Student: What surface does this minibinder cover on its target, a barstar (barnase inhibitor) domain-containing protein from Brucellaceae?

The target sequence is: MLPVYEIDCTGIENPDDLWRRYLSAVPAQDPESFGYTLDSFWDAVQWQGPGWPGECELVFRNTEALAQLKTRGGQPFLDAFRRLVADTDLVTIRLA

The 88-residue starting binder is: LEEEKEKAKKEVENSSRAFSGELRNRAIEEKAKSGKPLADALKEAIKILKKGMALFREYLEKVSKSKSAEEAKKYVKEFREKLEKLLQ

In silico complex, binder last:
Amino acid sequence: MLPVYEIDCTGIENPDDLWRRYLSAVPAQDPESFGYTLDSFWDAVQWQGPGWPGECELVFRNTEALAQLKTRGGQPFLDAFRRLVADTDLVTIRLA
Amino acid sequence: LEEEKEKAKKEVENSSRAFSGELRNRAIEEKAKSGKPLADALKEAIKILKKGMALFREYLEKVSKSKSAEEAKKYVKEFREKLEKLLQ
């Protein structure tokens, strides 16, 4: 059985808060080297880079809180996040 | 014995992480050399990554079930050798 980690997005106002909650919720490998970006999260979950949580299921809850966030490039954060989570092979990621 | 098995599990985990990083790096280099679309280079790397992850799961189990430190160390060595072959 694979572990399930839940990350509650309620009240998040910027992407850094999301990554702090992620790192608090999972037993991340090498968390001090995690880069606090979507690219860093991708490296962590797809390629076992810093922030790697082990094989697991991640459930991000209340992701409507992320709807107004933007990436550093000014794109909707939630759209980019959805595209990323659709393509993982080692970790199952669900948005609720 | 349990201490030695825990060390062996860590070595298996570290070897898996190094393997994944090497695959990613090679896919980037292949794109730069051949002019292939990055998506094609990553497809092949992902196939090899999945084979490595299957070995990782198998060898974590073998280390967990080992009855001696010598047996656990043997499995770490075997795992590393199999990962090296996948990279060839």
């Amino acid at each position: 059985m694979l572990p399930v980690y839940e990350i509650d997005c309620t009240g998040i106002e910027n992407p850094d808060d999301l990554w702090r909650r992620y790192l608090s919720a999972v037993p991340a490998q090498d968390p001090e080297s995690f880069g606090y970006t979507l690219d860093s999260f991708w490296d962590a979950v797809q390629w076992q880079g810093p922030g790697w949580p082990g094989e697991c299921e991640l459930v991000f809850r209340n992701t409507e809180a992320l709807a107004q966030l933007k990436t550093r490039g000014g794109q909707p954060f939630l759209d980019a996040f959805r595209r990323l989570v659709a393509d993982t092979d080692l970790v199952t990621i669900r948005l609720a | 014995l349990e201490e030695e098995k825990e060390k062996a599990k860590k070595e298996v985990e570290n070897s898996s992480r190094a393997f994944s990083g090497e695959l990613r790096n090679r896919a980037i280099e292949e794109k730069a050399k051949s002019g292939k679309p990055l998506a094609d280079a990553l497809k092949e790397a992902i196939k090899i990554l999945k084979k490595g992850m299957a070995l990782f799961r198998e060898y974590l189990e073998k280390v967990s079930k080992s009855k001696s430190a010598e047996e656990a160390k043997k499995y770490v060595k075997e795992f590393r050798e199999k990962l090296e072959k996948l990279l060839q």

Tutor: Two binder helices lie across a patch of helix and loop, where a tryptophan, a glutamine and a leucine sit among acidic side chains. All the structures and outcomes we discuss are predictions from a model, with no experimental testing. Each round alters the best design so far, called the reference.

Student: What does S16Y do, in the binder's first helix?

Tutor: It is expected to reduce affinity. S16 hydrogen-bonds to target Q48, whereas the tyrosine variant has no reliably predicted binding position. The ring may be too bulky here, and serine stays.

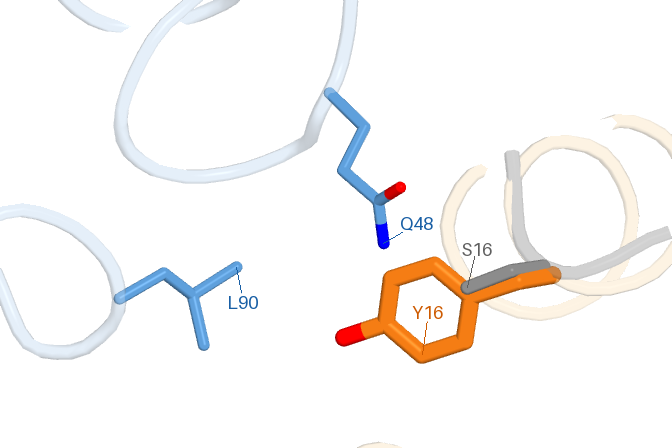
S16Y laid onto the earlier design's pose near target Q48 and L90, with the old side chain gray, the new one orange and target residues blue. In every panel, a dashed line is a polar contact in that particular model; some don't hold up in repeat predictions, and the text doesn't count them.

Student: And R57H, in the second helix?

Tutor: That is a poorer predicted binder. R57 lies against target E55 and forms a salt bridge with it. With histidine the docking is uncertain, plausibly because a shorter, mostly neutral side chain cannot maintain that pairing.

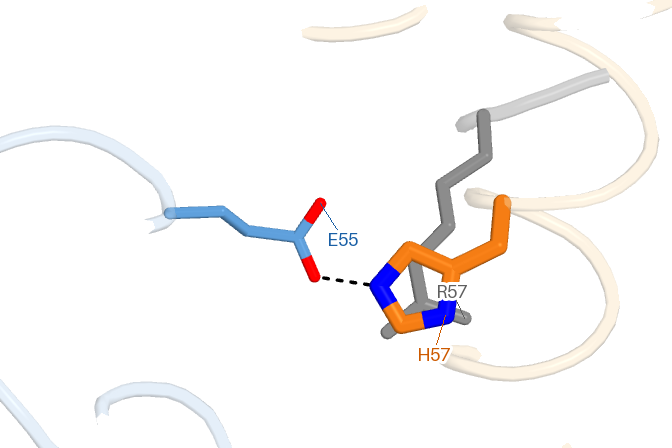
R57H beside target E55.

Student: What about R24K, in the first helix?

Tutor: It is expected to enhance affinity and becomes the reference. Like arginine, lysine forms a salt bridge with target D43 and rests on target W47. Elsewhere, binder L42, A45 and M53 gain contacts with target W42, W47 and Q48 respectively, while binder S20 loses its packing against Q48. The slimmer cation may let the second helix settle closer.

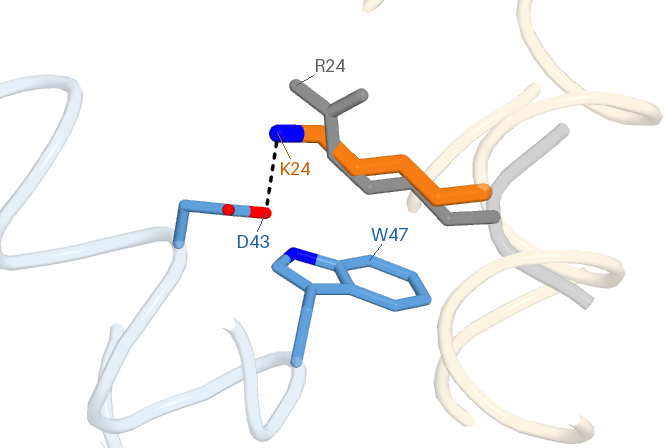
R24K with target D43 and W47.

Student: How does L49I fare, in the second helix?

Tutor: It is a far poorer predicted binder. L49 nestles against target W47 and L90, and the isoleucine variant cannot be placed with confidence. Both side chains are hydrophobic and equal in size, so the position of the branch probably matters.

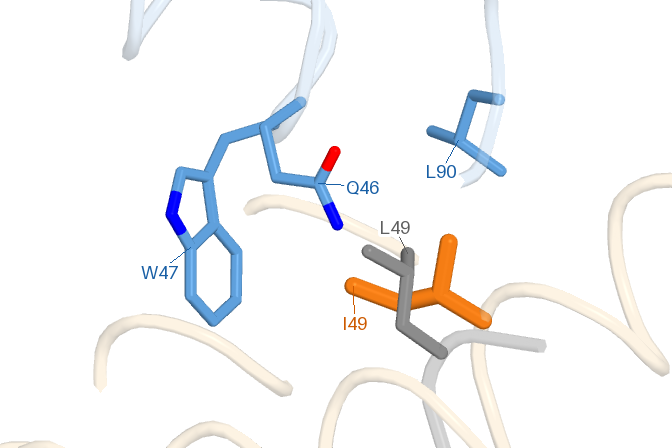
L49I among target Q46, W47 and L90.

Student: What happens with S20Y, in the first helix?

Tutor: Affinity is expected to fall sharply. S20 touches target W47 and hydrogen-bonds to target Q48. No dependable complex emerges with tyrosine, which suggests there is too little room for its ring.

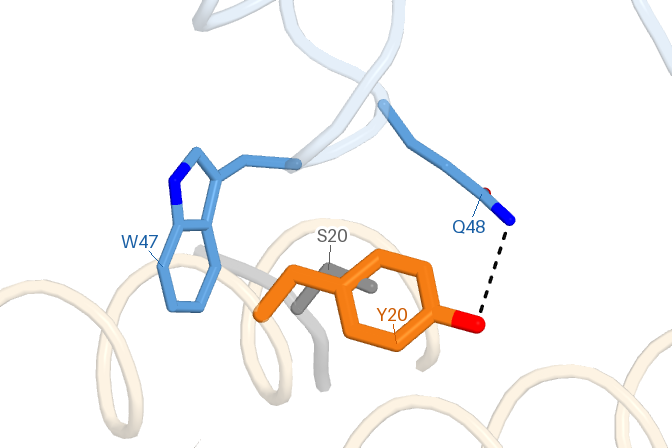
S20Y beside target W47 and Q48.

Student: And I46K, in the second helix?

Tutor: This is a better predicted binder, and the replacement is carried forward. Isoleucine contacts only target W47. Lysine keeps that contact, adds target Q46 and hydrogen-bonds to the backbone of target D87, while binder S20 regains its packing against Q48. Lysine's carbon chain seems to do the hydrophobic work as its amine reaches a polar partner.

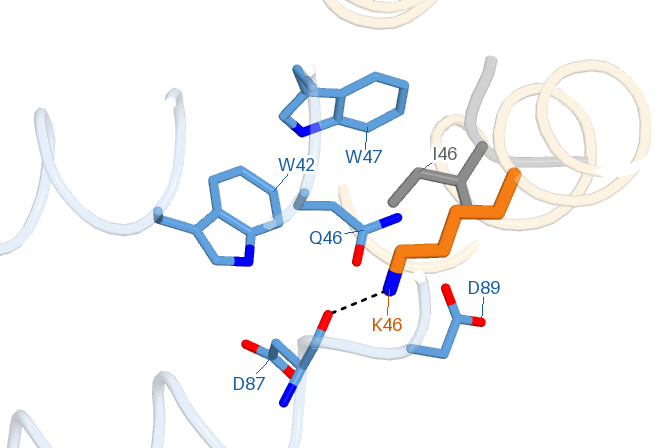
I46K with target W42, Q46, W47, D87 and D89.

Student: What comes of R17H, in the first helix?

Tutor: It is expected to reduce affinity. In the reference, R17 forms a salt bridge with target D30, lies along target Q48 and hydrogen-bonds to its backbone. Histidine still touches Q48, and it contacts and hydrogen-bonds to target Q29, but that apparently does not repay the lost salt bridge and backbone bond.

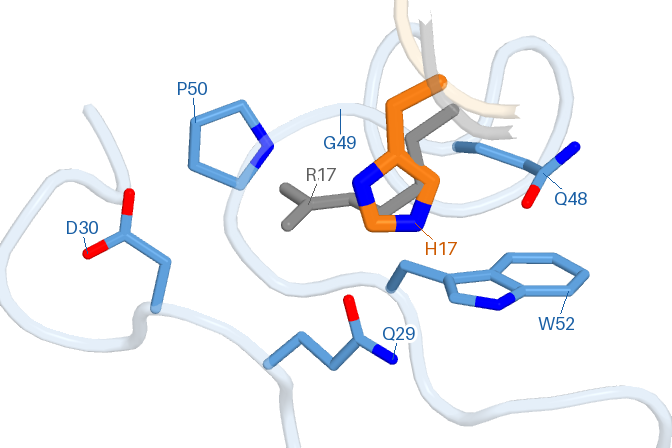
R17H with target Q29, D30, Q48 and W52.

Student: What if a round combines S20V/K24L?

Tutor: The pair makes a much poorer predicted binder, with no trustworthy docking. Both original residues touch target W47, with S20 also bonding to target Q48 and K24 pairing with target D43. Valine and leucine cannot supply those polar interactions, though the blame cannot be divided between them.

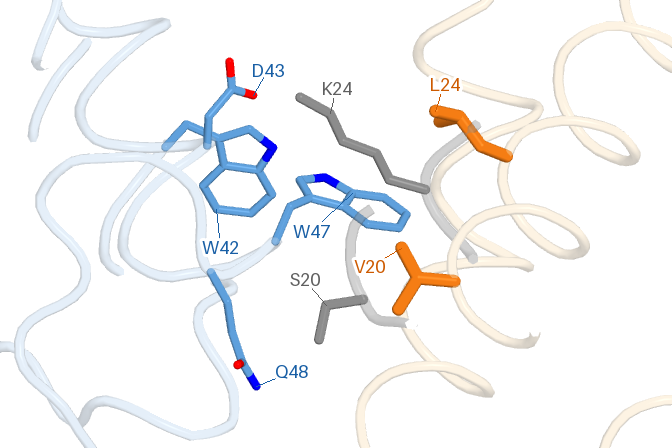
S20V/K24L with target W42, D43, W47 and Q48.

Student: And S20G by itself?

Tutor: That is expected to reduce affinity greatly. Glycine only grazes target W47 and gives up serine's packing and hydrogen bond with target Q48. Its flexibility may also weaken the helix.

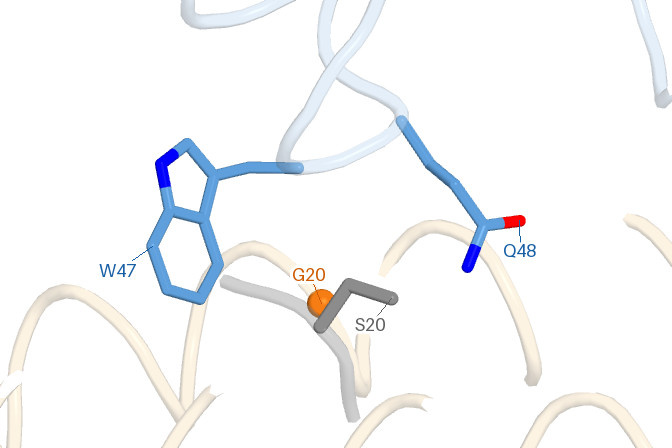
S20G near target W47 and Q48.

Student: How about S20N/K50R, one replacement in each helix?

Tutor: Predicted binding is far poorer. Asparagine keeps the contact with target W47 and the hydrogen bond to Q48, but no longer packs against Q48. At binder position 50, a salt bridge to target D89 replaces lysine's packing and backbone hydrogen bond with that residue.

Elsewhere, binder R17 trades its bond to the Q48 backbone for one to target Q29, and binder K24 gains target W42. Binder K46 and M53 lose target W47 and E55 respectively. The interface seems to shift, but neither replacement alone can be held responsible.

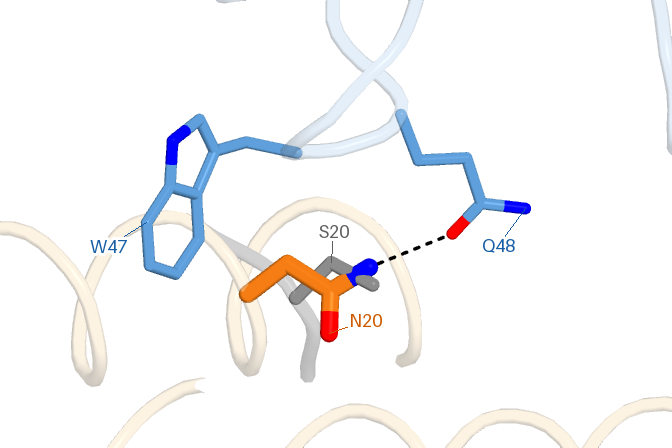
S20N with target W47 and Q48.

Student: What does S20A give?

Tutor: A poorer predicted binder, though the drop is smaller than with glycine. Alanine still fits against target W47 and Q48 but lacks the hydrogen bond, and binder M53 loses touch with Q48. Serine's compact shape and its hydroxyl both appear to contribute.

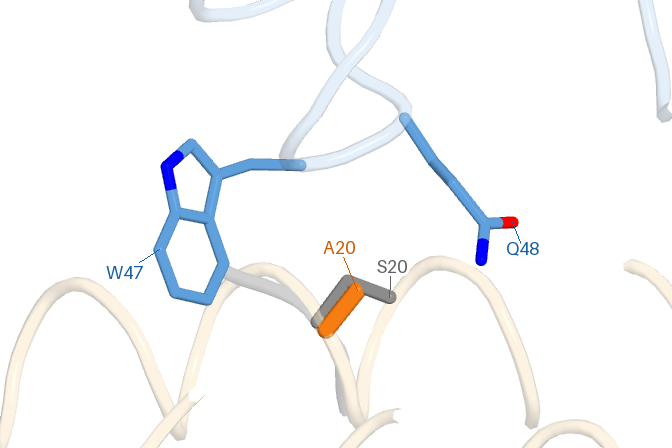
S20A alongside target W47 and Q48.

Student: And K24Y?

Tutor: It is expected to reduce affinity. Tyrosine retains the contact with target W47 but forfeits the salt bridge to target D43, and the bridge from binder R17 to target D30 also disappears. Positive charge seems useful at this position.

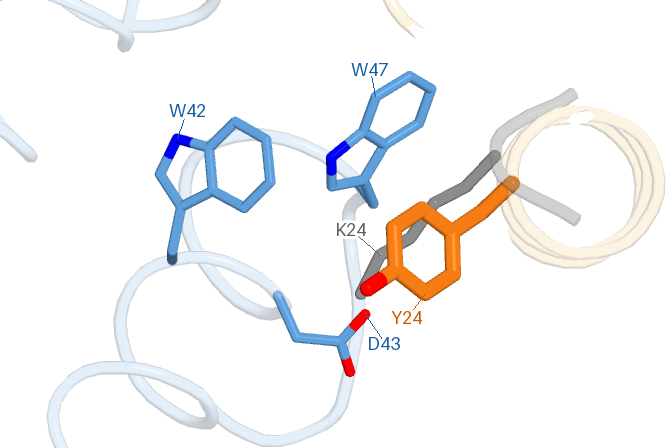
K24Y with target W42, D43 and W47.

Student: How does S16H compare with the reference?

Tutor: It is a far poorer predicted binder. Where serine hydrogen-bonds to target Q48, histidine leaves the binder's placement unresolved. As with tyrosine, a ring probably fits badly here, even one capable of hydrogen bonding.

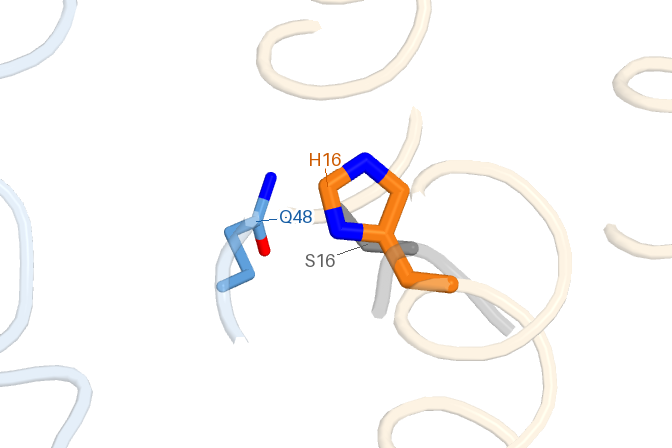
S16H beside target Q48.

Student: What about F56R, in the second helix?

Tutor: This replacement is expected to enhance affinity and joins the reference. Phenylalanine has no lasting contact with the target, whereas arginine forms a salt bridge with target E55. That carboxylate now has a positive partner in addition to binder R57.

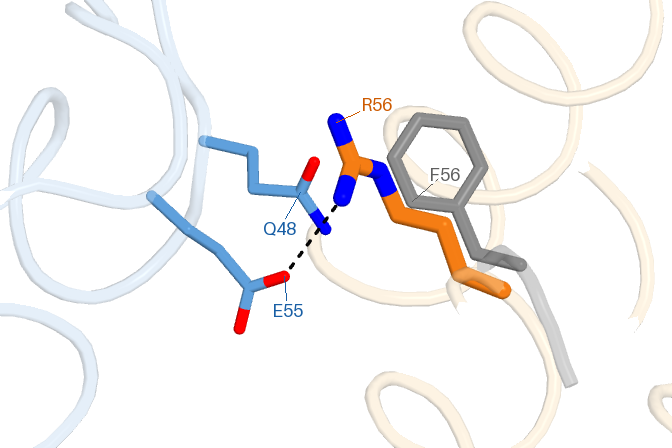
F56R with target Q48 and E55.

Student: And K31A/L42F, in the first and second helices?

Tutor: Together they make a better predicted binder, and both are kept. Binder position 31 has no persistent target contact before or after. F42 meets target W42 and W47, just as leucine does. A broader aromatic face may suit the tryptophans, but no variant separates the two replacements.

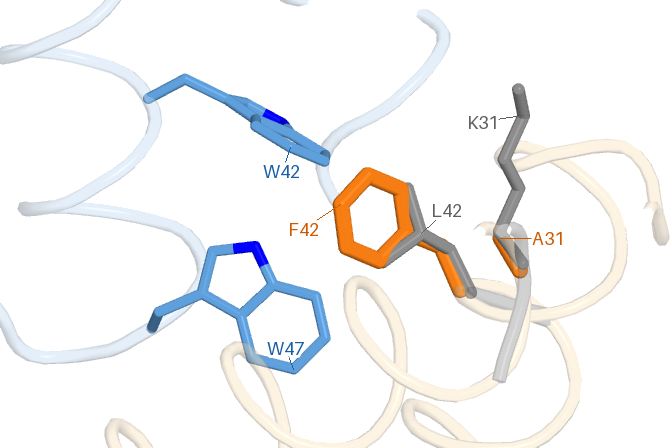
K31A/L42F with target W42 and W47.

Student: What does R56E do?

Tutor: It is expected to reduce affinity substantially. The salt bridge to target E55 is gone, and glutamate finds no steady partner. Binder S16 and R17 also lose their hydrogen bonds to target Q48, although R17 picks up target Q29 and binder S20 bonds to the backbone of target W47. Repulsion from E55 may be displacing the binder.

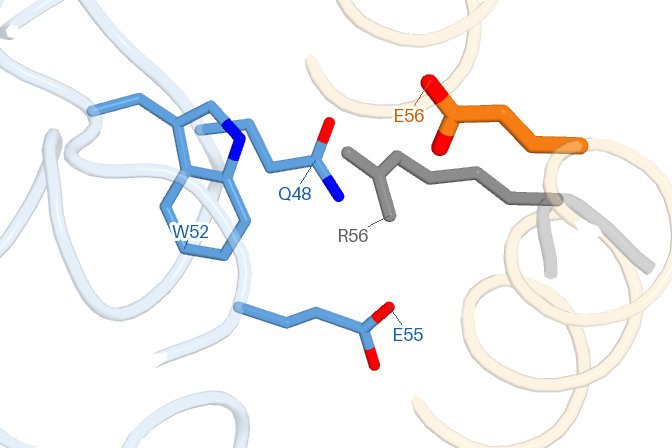
R56E near target Q48, W52 and E55.

Student: And F42H?

Tutor: That variant is a poorer predicted binder. Histidine touches target W42 and W47 as phenylalanine does, so the contacts alone don't explain it. A smaller, more polar ring may be less suited to this hydrophobic spot.

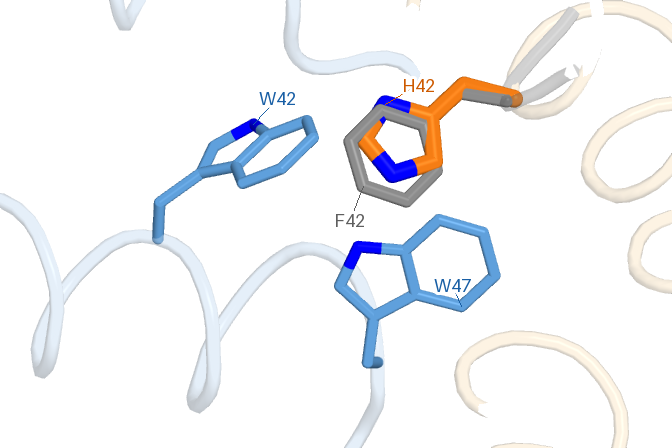
F42H with target W42 and W47.

Student: What happens with K50E?

Tutor: Predicted affinity is essentially unchanged, and the reference stays. Glutamate loses lysine's packing and backbone hydrogen bond with target D89 and makes no regular contact of its own. Binder K46 gains a salt bridge to D89, which may compensate.

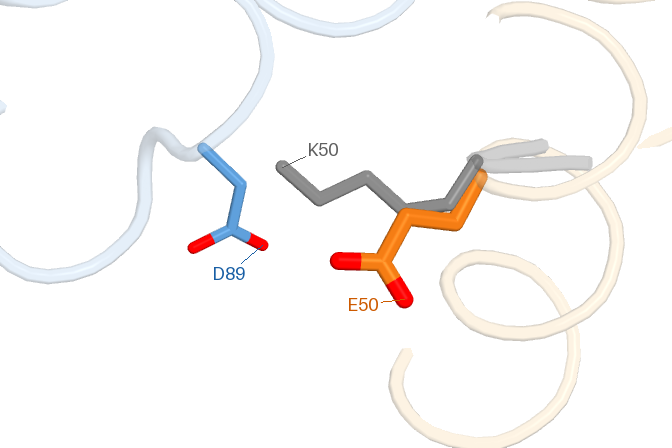
K50E beside target D89.

Student: Which design comes out best overall?

Tutor: The one carrying R24K/K31A/L42F/I46K/F56R. It is a far better predicted binder than the start, with a confidently modelled interface.

Its sequence is: LEEEKEKAKKEVENSSRAFSGELKNRAIEEAAKSGKPLADAFKEAKKILKKGMALRREYLEKVSKSKSAEEAKKYVKEFREKLEKLLQ

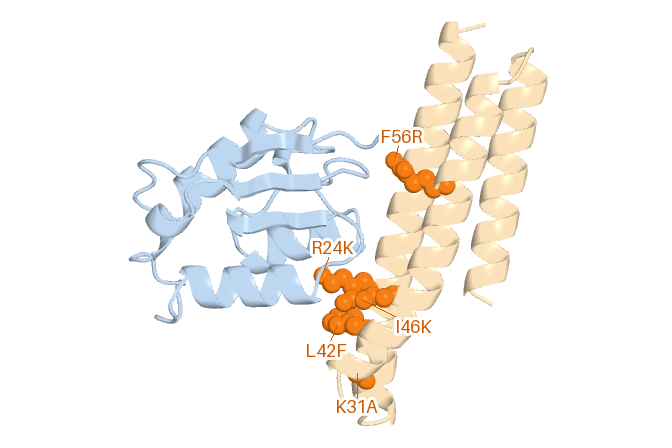
The whole final complex, with the target pale blue, the binder pale orange and side chains that differ from the start as orange spheres.

Student: So what does this target want from a binder?

Tutor: The predictions favor hydrophobic cover for target W47 and its neighbors W42 and L90. On the binder, that means a large nonpolar residue such as phenylalanine at 42 and leucine at 49, supported by A45 and M53. Lysine at 46 contributes packing while also reaching the backbone of target D87. Beside target Q48, they favor small, hydrogen-bonding serines at binder positions 16 and 20.

Around that center, they favor positive binder side chains facing the target's acids: R17 for D30, K24 for D43, and R56 and R57 for E55. Binder position 50 appears more tolerant, at least of glutamate. The choices to avoid, by these predictions, are rings at 16 or 20, glycine or alanine at 20, isoleucine at 49, histidine at 42, loss of positive charge at 17, 24 or 57, and a negative charge at 56.